# Antibody substitutions at the surface of an HNH nuclease domain-containing protein

Our target is an HNH nuclease domain-containing protein from Pseudomonadota.

Target sequence: MSRTTEAERLVVQRVGQGIFREALLAYWGGRCPMTGISDPALLRASHIVPWSQCDNDAHRLDVHNGLLLSALWDAAFDAGLVSFTDDGSVLFSSKLTPDARGVLTSCSTDKLCGLTGAHAVNLRRHRQMYGFCD

Starting antibody Fv, with VH and VL each numbered sequentially: VH: EVQLVESGGGLVQPGGSLRLSCAASGFTFSESQMHWVRQAPGKGLEWVGWIFVGTRNTNYADSVKGRFTISADTSKNTAYLQMNSLRAEDTAVYYCARAKLLLSESGVFAYYIDYWGQGTLVTVSS VL: DIQMTQSPSSLSASVGDRVTITCRASQDIDDILAWYQQKPGKAPKLLIYSASSLASGVPSRFSGSGSGTDFTLTISSLQPEDFATYYCQQSGAWTSTFGQGTKVEIK

This is the structural model for those sequences.
């Protein structure tokens, strides 16, 4: 197998993810919508439908398939320990420990604002993937 | 079909205020990025600002920052440009425009303006 | 802010000529650049996005090239309907900047 084929694939993924992060920073105003944190080092570009599960490159890079989340919220969302309803209400997995839930909620809003119909399509897939009730 | 119709232009004195409207149809307005671009008589295009309608997040050119505000009303499919503290150099045709996320062959995405309204003239004169 | 410099400011050419317009960005913008055509009294129209991708319905005589800081719009065989002013635009995530425009006049 050619090494350039694998290296080329990794470079395309990196460039695409950098573009996605910049687009999400612009879309979400450089802030986590749950915590208000704006420090770039503490923010993550979180795919709703994960990169590997997207239908095509347009889906992978669509801002409506992403959330700009603080590091803890991103880790919880990416692991399926939290999700959101179509209108932005938080859903917590029963696998999330009470201490972690307490930390997540202590300095956060209880509703994610700024969602659209396109986000709802992606969030439905996220909920299904991780076993959240609709 | 995509349609963008600007309104609200007119004559206003320096220091005055004016609000422009951009009525949109033919696409999902709540999922769009909307731009305002102006063109002074006989001059080139100047970007004014954008709004992501979903989050209401905005950004502005330095020349208008603090004086102009872009907003959107999804129940009316309408974007607005509120212009305050108007100056003679703000005299221009103001276009609203829709940007669409487009993918290049190299896998680079960006928002590009792909539809423009016909513009509305704002004249700032004493 | 990113400055976009077009050259020439204007040119005159005959029908059938090959016309080249350049645009230079003050910093690297990858290929995140668009070209627009504006005819007198009309709104601009998208010709090229991502430096080289032809927008829907645009004739194949239009082409774009370049990346980084130097970009070119080419009209391979100028037609009477191509009398217009052409603008480049950098289309970054945060701000956008137009070039000052290039007016193409048909002799």

Every structure and outcome we discuss is a computed prediction, and none is a laboratory measurement.

## VH Glu31Asp

The predicted effect of VH Glu31Asp on binding is detrimental. In our first template, the starting design, this CDR-H1 glutamate lies against the target's Thr116 and Ala118 and hydrogen-bonds to the Ala118 backbone. Aspartate instead touches target His64 and bonds to Thr116. It keeps the charge but, one methylene shorter, apparently cannot reach Ala118.

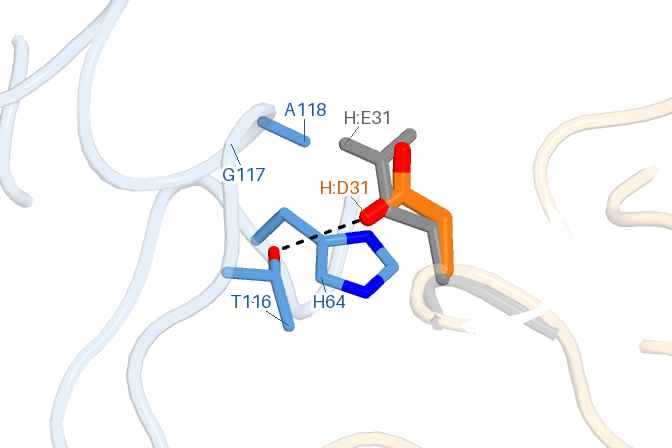
VH Glu31Asp is shown with the old side chain in gray, the new one in orange, and target His64, Thr116, Gly117 and Ala118 in blue. Each close-up shows one of several predicted models, with close polar atoms joined by dashes; some don't hold up in repeat predictions, and the text doesn't count them.

## VH Trp50Lys

VH Trp50Lys is a predicted loss for binding. The tryptophan rests on target Ala26, whereas lysine finds no lasting partner. Nearby, VH Asn57 shifts its hydrogen bond from the backbone of target Ala26 to that of Tyr27. A flexible, charged side chain is probably a poor cover for alanine's methyl group.

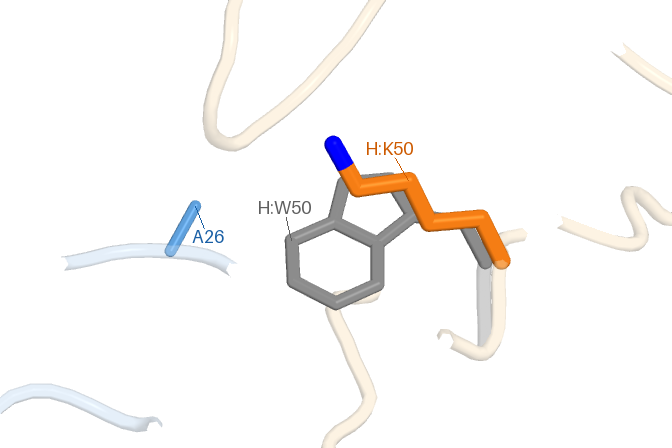
VH Trp50Lys is shown beside target Ala26.

## VH Thr55Asn

Next comes VH Thr55Asn, whose modelled binding is far weaker than the template's. This CDR-H2 threonine nestles against target Tyr27 and Trp28 and hydrogen-bonds to the Tyr27 backbone. The variant cannot be placed reliably on the target, so we have no new contacts to read. Perhaps the longer, more polar amide fits badly against those aromatic residues.

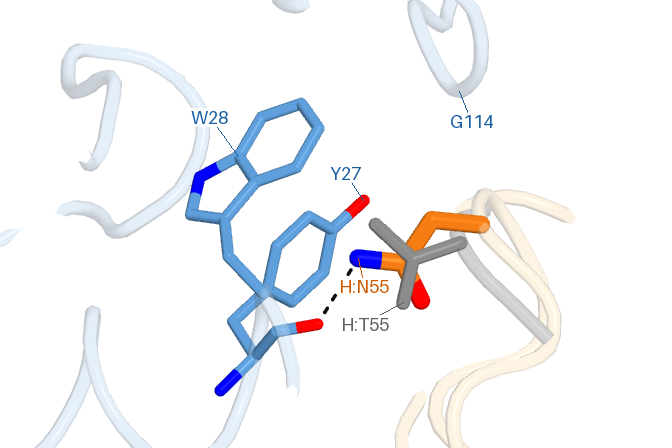
VH Thr55Asn is shown with target Tyr27, Trp28 and Gly114.

## VH Phe52Asp

When VH Phe52Asp is introduced, predicted binding declines sharply. Phenylalanine covers target Ala26 and Tyr27, while aspartate leaves us without a trustworthy model of the complex. The likely cost is twofold: a broad nonpolar ring disappears, and a charge that prefers water faces a largely hydrophobic patch.

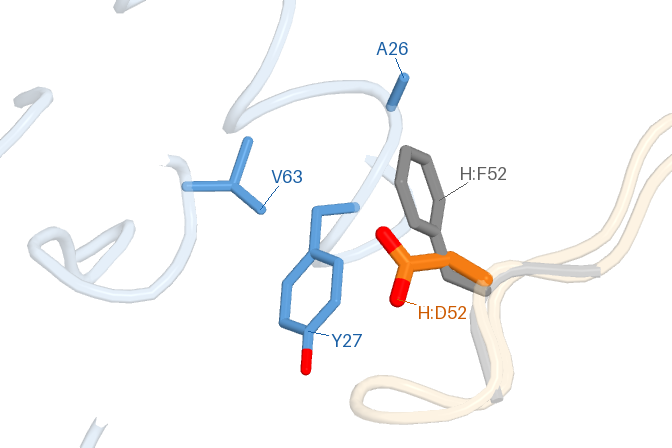
The VH Phe52Asp variant is laid onto the earlier design's pose, near target Ala26, Tyr27 and Val63.

## VH Glu31Asn/Trp50Tyr

The computed effect of VH Glu31Asn/Trp50Tyr is strongly detrimental. In the template, VH Glu31 engages target Thr116 and Ala118, and VH Trp50 meets target Ala26. Both side chains shrink, the first also loses its charge, and no dependable binding arrangement emerges. We cannot divide the blame between them.

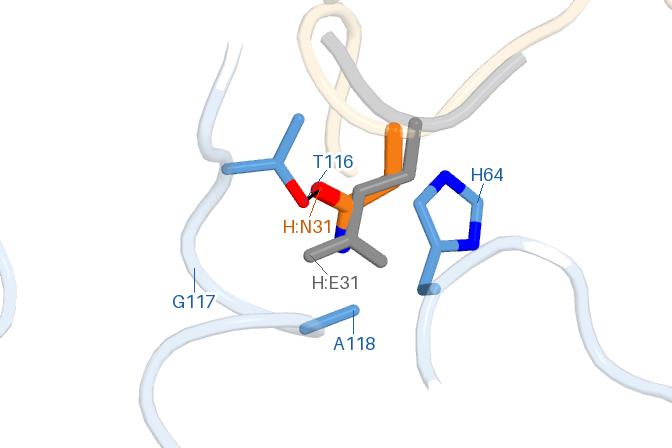
VH Glu31Asn is shown with target His64, Thr116, Gly117 and Ala118.

## VL Ala93Leu

VL Ala93Leu is a predicted gain for binding. Alanine in CDR-L3 touches only target Glu22, and leucine extends to Ala23 as well, plausibly burying more of that helix. CDR-H3 also adjusts: VH Leu103 meets target Leu61, and VH Phe109 gives up target Ala58 while picking up Ile19 and Ala23. The benefit may therefore be spread across both chains. This variant becomes the template.

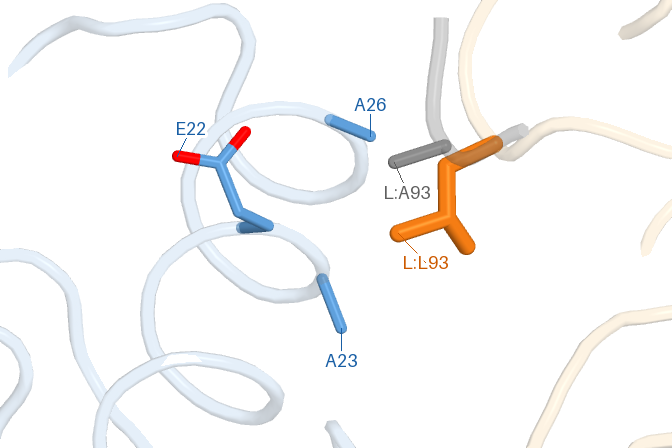
VL Ala93Leu is shown with target Glu22, Ala23 and Ala26.

## VH Gly54Ala/VL Leu93Ala

Now consider VH Gly54Ala/VL Leu93Ala, whose expected binding is far weaker than the template's. VH Gly54 grazes target Tyr27, Gly114 and Thr116, and VL Leu93 lies on target Glu22 and Ala23. The variant yields no reliable complex.

Notice that it is simply the starting design with an added methyl group at VH 54. Since that design docks with VL Ala93, suspicion falls on replacing the glycine, perhaps through crowding or backbone strain. We keep VL Leu93.

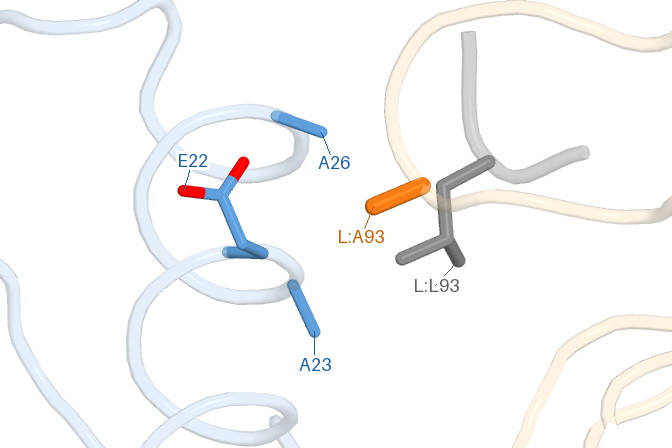
VL Leu93Ala is shown with target Glu22, Ala23 and Ala26.

## VH Tyr111Glu

When VH Tyr111Glu enters the template, modelled binding declines. This CDR-H3 tyrosine only brushes target Val63, and glutamate makes no persistent contact. So small a contact hardly explains the result. The ring may help support its loop, or a charge may be unwelcome near the valine.

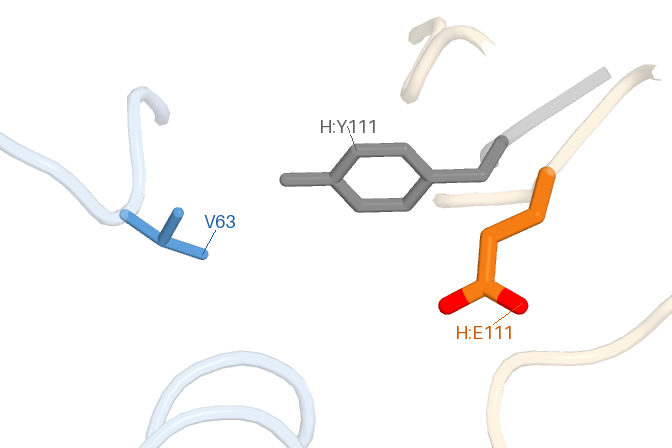
VH Tyr111Glu is shown beside target Val63.

## VH Phe52Trp

The predicted effect of VH Phe52Trp is favorable. Where phenylalanine covers target Ala26 and Tyr27, tryptophan bridges helical Tyr27 and Val63 in a neighboring loop. Meanwhile, VH Leu101 gains contact with target Leu61, VH Leu103 reaches target Ala58, and VH Tyr111 hydrogen-bonds to the backbone of target Val63. The larger ring seems to fill the space better and help seat CDR-H3. Our template now carries VH Trp52 and VL Leu93.

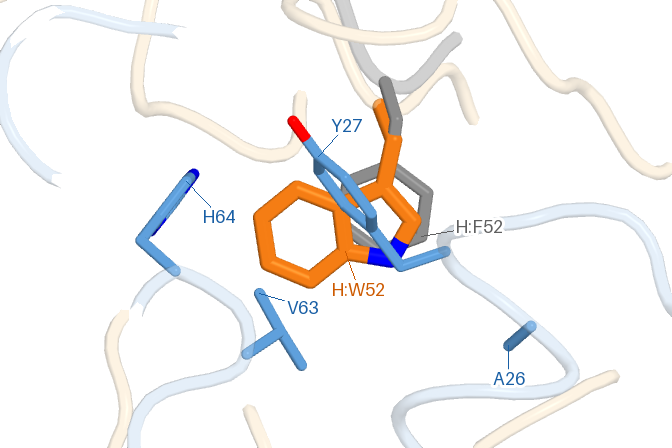
VH Phe52Trp is shown with target Ala26, Tyr27, Val63 and His64.

## VL Trp94Ile

VL Trp94Ile is predicted to be binding-neutral. Tryptophan leans on target Leu25 and Ala26, while isoleucine merely skims Ala26. Losing that packing costs little, which suggests that a visible contact need not be essential. With no advantage to the change, tryptophan stays.

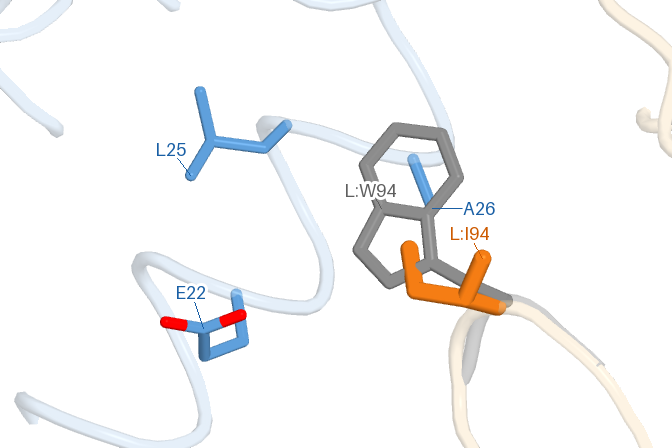
VL Trp94Ile is shown with target Glu22, Leu25 and Ala26.

## VH Glu31Asp in the current template

We return to VH Glu31Asp, and here its computed binding is on par with the template's. Again the packing on target Thr116 and Ala118 and the bond to the Ala118 backbone give way to a hydrogen bond with Thr116. The contacts do not explain why the earlier penalty is absent, though VH Trp52 and VL Leu93 may make the interface more forgiving. We retain glutamate.

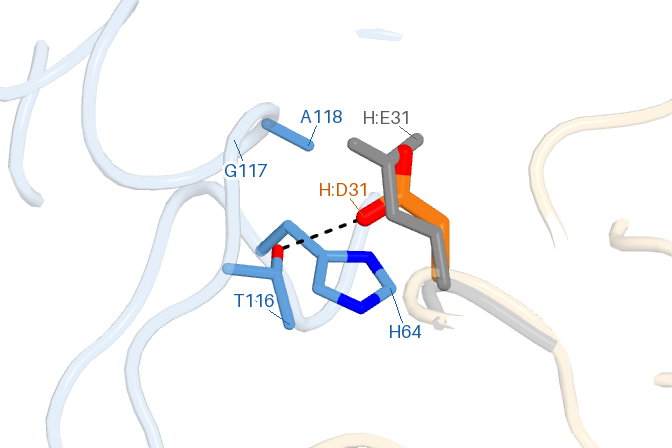
VH Glu31Asp is shown with target His64, Thr116, Gly117 and Ala118.

## VH Ser30Ala

With VH Ser30Ala, predicted binding holds steady. Serine and alanine both make only glancing contact with target Thr116, so the hydroxyl appears dispensable. VH Tyr111 loses its hydrogen bond to the target's Val63 backbone without evident cost, which cautions us against giving that bond much weight. The template is unchanged.

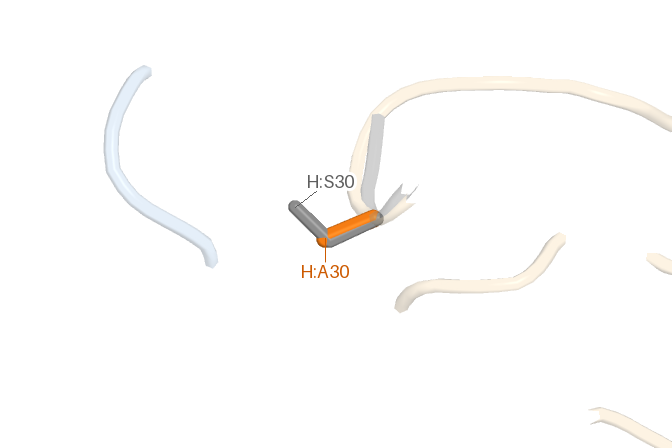
VH Ser30Ala is shown with no target residue close enough to be drawn.

## VH Trp52Tyr

The modelled effect of VH Trp52Tyr is strongly detrimental. Tyrosine abandons target Val63 and sits on Ala26 and Tyr27, as phenylalanine did. The accompanying CDR-H3 gains vanish too: VH Leu101 on target Leu61, VH Leu103 on target Ala58, and the VH Tyr111 hydrogen bond. Aromatic character alone seems insufficient, and the breadth of tryptophan's fused rings probably matters. We keep VH Trp52.

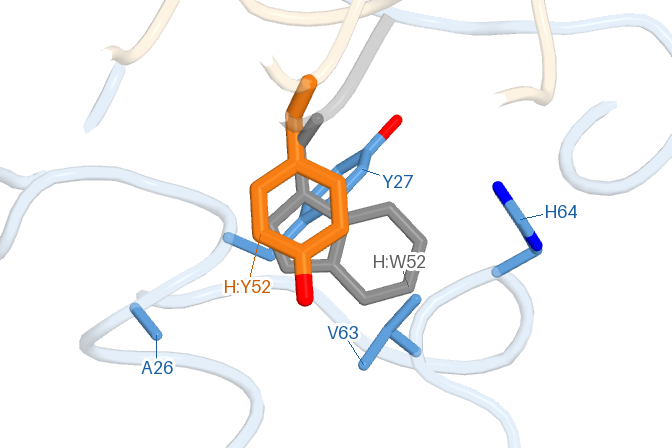
VH Trp52Tyr is shown with target Ala26, Tyr27, Val63 and His64.

## VH Leu103Val

VH Leu103Val is neutral for expected binding. Leucine contacts target Asp57 and Ala58, whereas the shorter valine settles against target Leu61. One modest patch of packing apparently compensates for another, and leucine remains in the template.

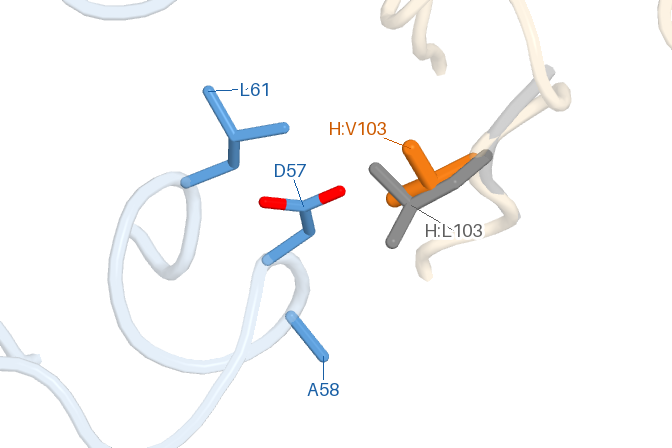
VH Leu103Val is shown with target Asp57, Ala58 and Leu61.

## VH Thr55Pro/Ala110Met

We turn to VH Thr55Pro/Ala110Met, whose predicted binding is stronger than the template's. Proline keeps threonine's packing on target Tyr27 and Trp28 but gives up the hydrogen bond to the Tyr27 backbone. At VH 110, neither alanine nor methionine holds a contact with the target. Elsewhere, VH Asn57 gains target Trp28, while VH Trp50, Leu101 and Leu103 lose target Ala26, Leu61 and Asp57, respectively.

These contacts do not readily explain the improvement. Proline may stiffen CDR-H2 while offering a compact nonpolar face, and methionine may support CDR-H3, but neither is tested alone. We carry both forward.

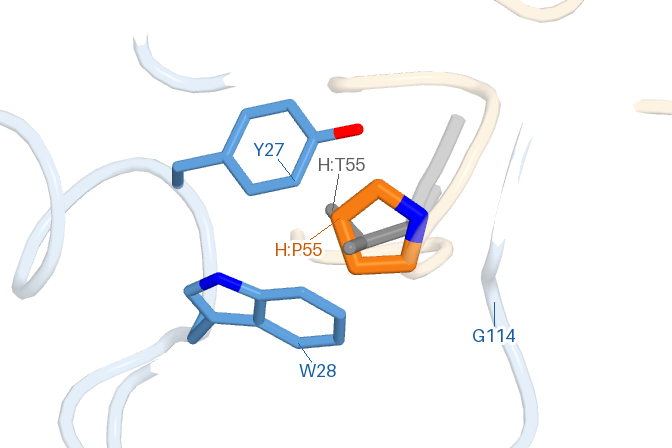
VH Thr55Pro is shown with target Tyr27, Trp28 and Gly114.

## What this target wants from a binder

The best design combines VH Phe52Trp/Thr55Pro/Ala110Met with VL Ala93Leu. Its interface is confidently modelled, and its predicted binding is far better than that of the starting design.

Final sequence: VH: EVQLVESGGGLVQPGGSLRLSCAASGFTFSESQMHWVRQAPGKGLEWVGWIWVGPRNTNYADSVKGRFTISADTSKNTAYLQMNSLRAEDTAVYYCARAKLLLSESGVFMYYIDYWGQGTLVTVSS VL: DIQMTQSPSSLSASVGDRVTITCRASQDIDDILAWYQQKPGKAPKLLIYSASSLASGVPSRFSGSGSGTDFTLTISSLQPEDFATYYCQQSGLWTSTFGQGTKVEIK

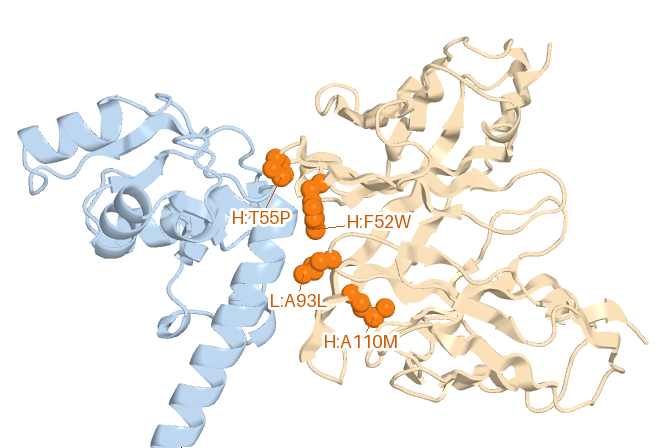
The whole final complex is shown with the target in pale blue, the binder in pale orange, and side chains that differ from the start as orange spheres.

The predictions favor nonpolar coverage of the target's helical surface from Ile19 to Trp28. They favor tryptophan at VH 52, bridging target Tyr27 and Val63, and leucine at VL 93, over target Glu22 and Ala23, with the VH Phe109 ring covering target Ile19 and Ala23. Against target Tyr27 and Trp28, a compact residue suits VH 55: threonine, or proline in the company of VH Met110.

Hydrogen bonds to the target's backbone complete the interface, from VH Asn57 to Ala26 and from VH Glu31 to Ala118, although aspartate at VH 31 is tolerated in a later template. There is also latitude for isoleucine at VL 94, alanine at VH 30 and valine at VH 103.

Finally, the predictions argue against lysine at VH 50, aspartate or tyrosine at VH 52, asparagine at VH 55, glutamate at VH 111 and, by inference, alanine in place of VH Gly54. Above all, they disfavor trading an aromatic ring for a charge where the binder faces this target's nonpolar surface.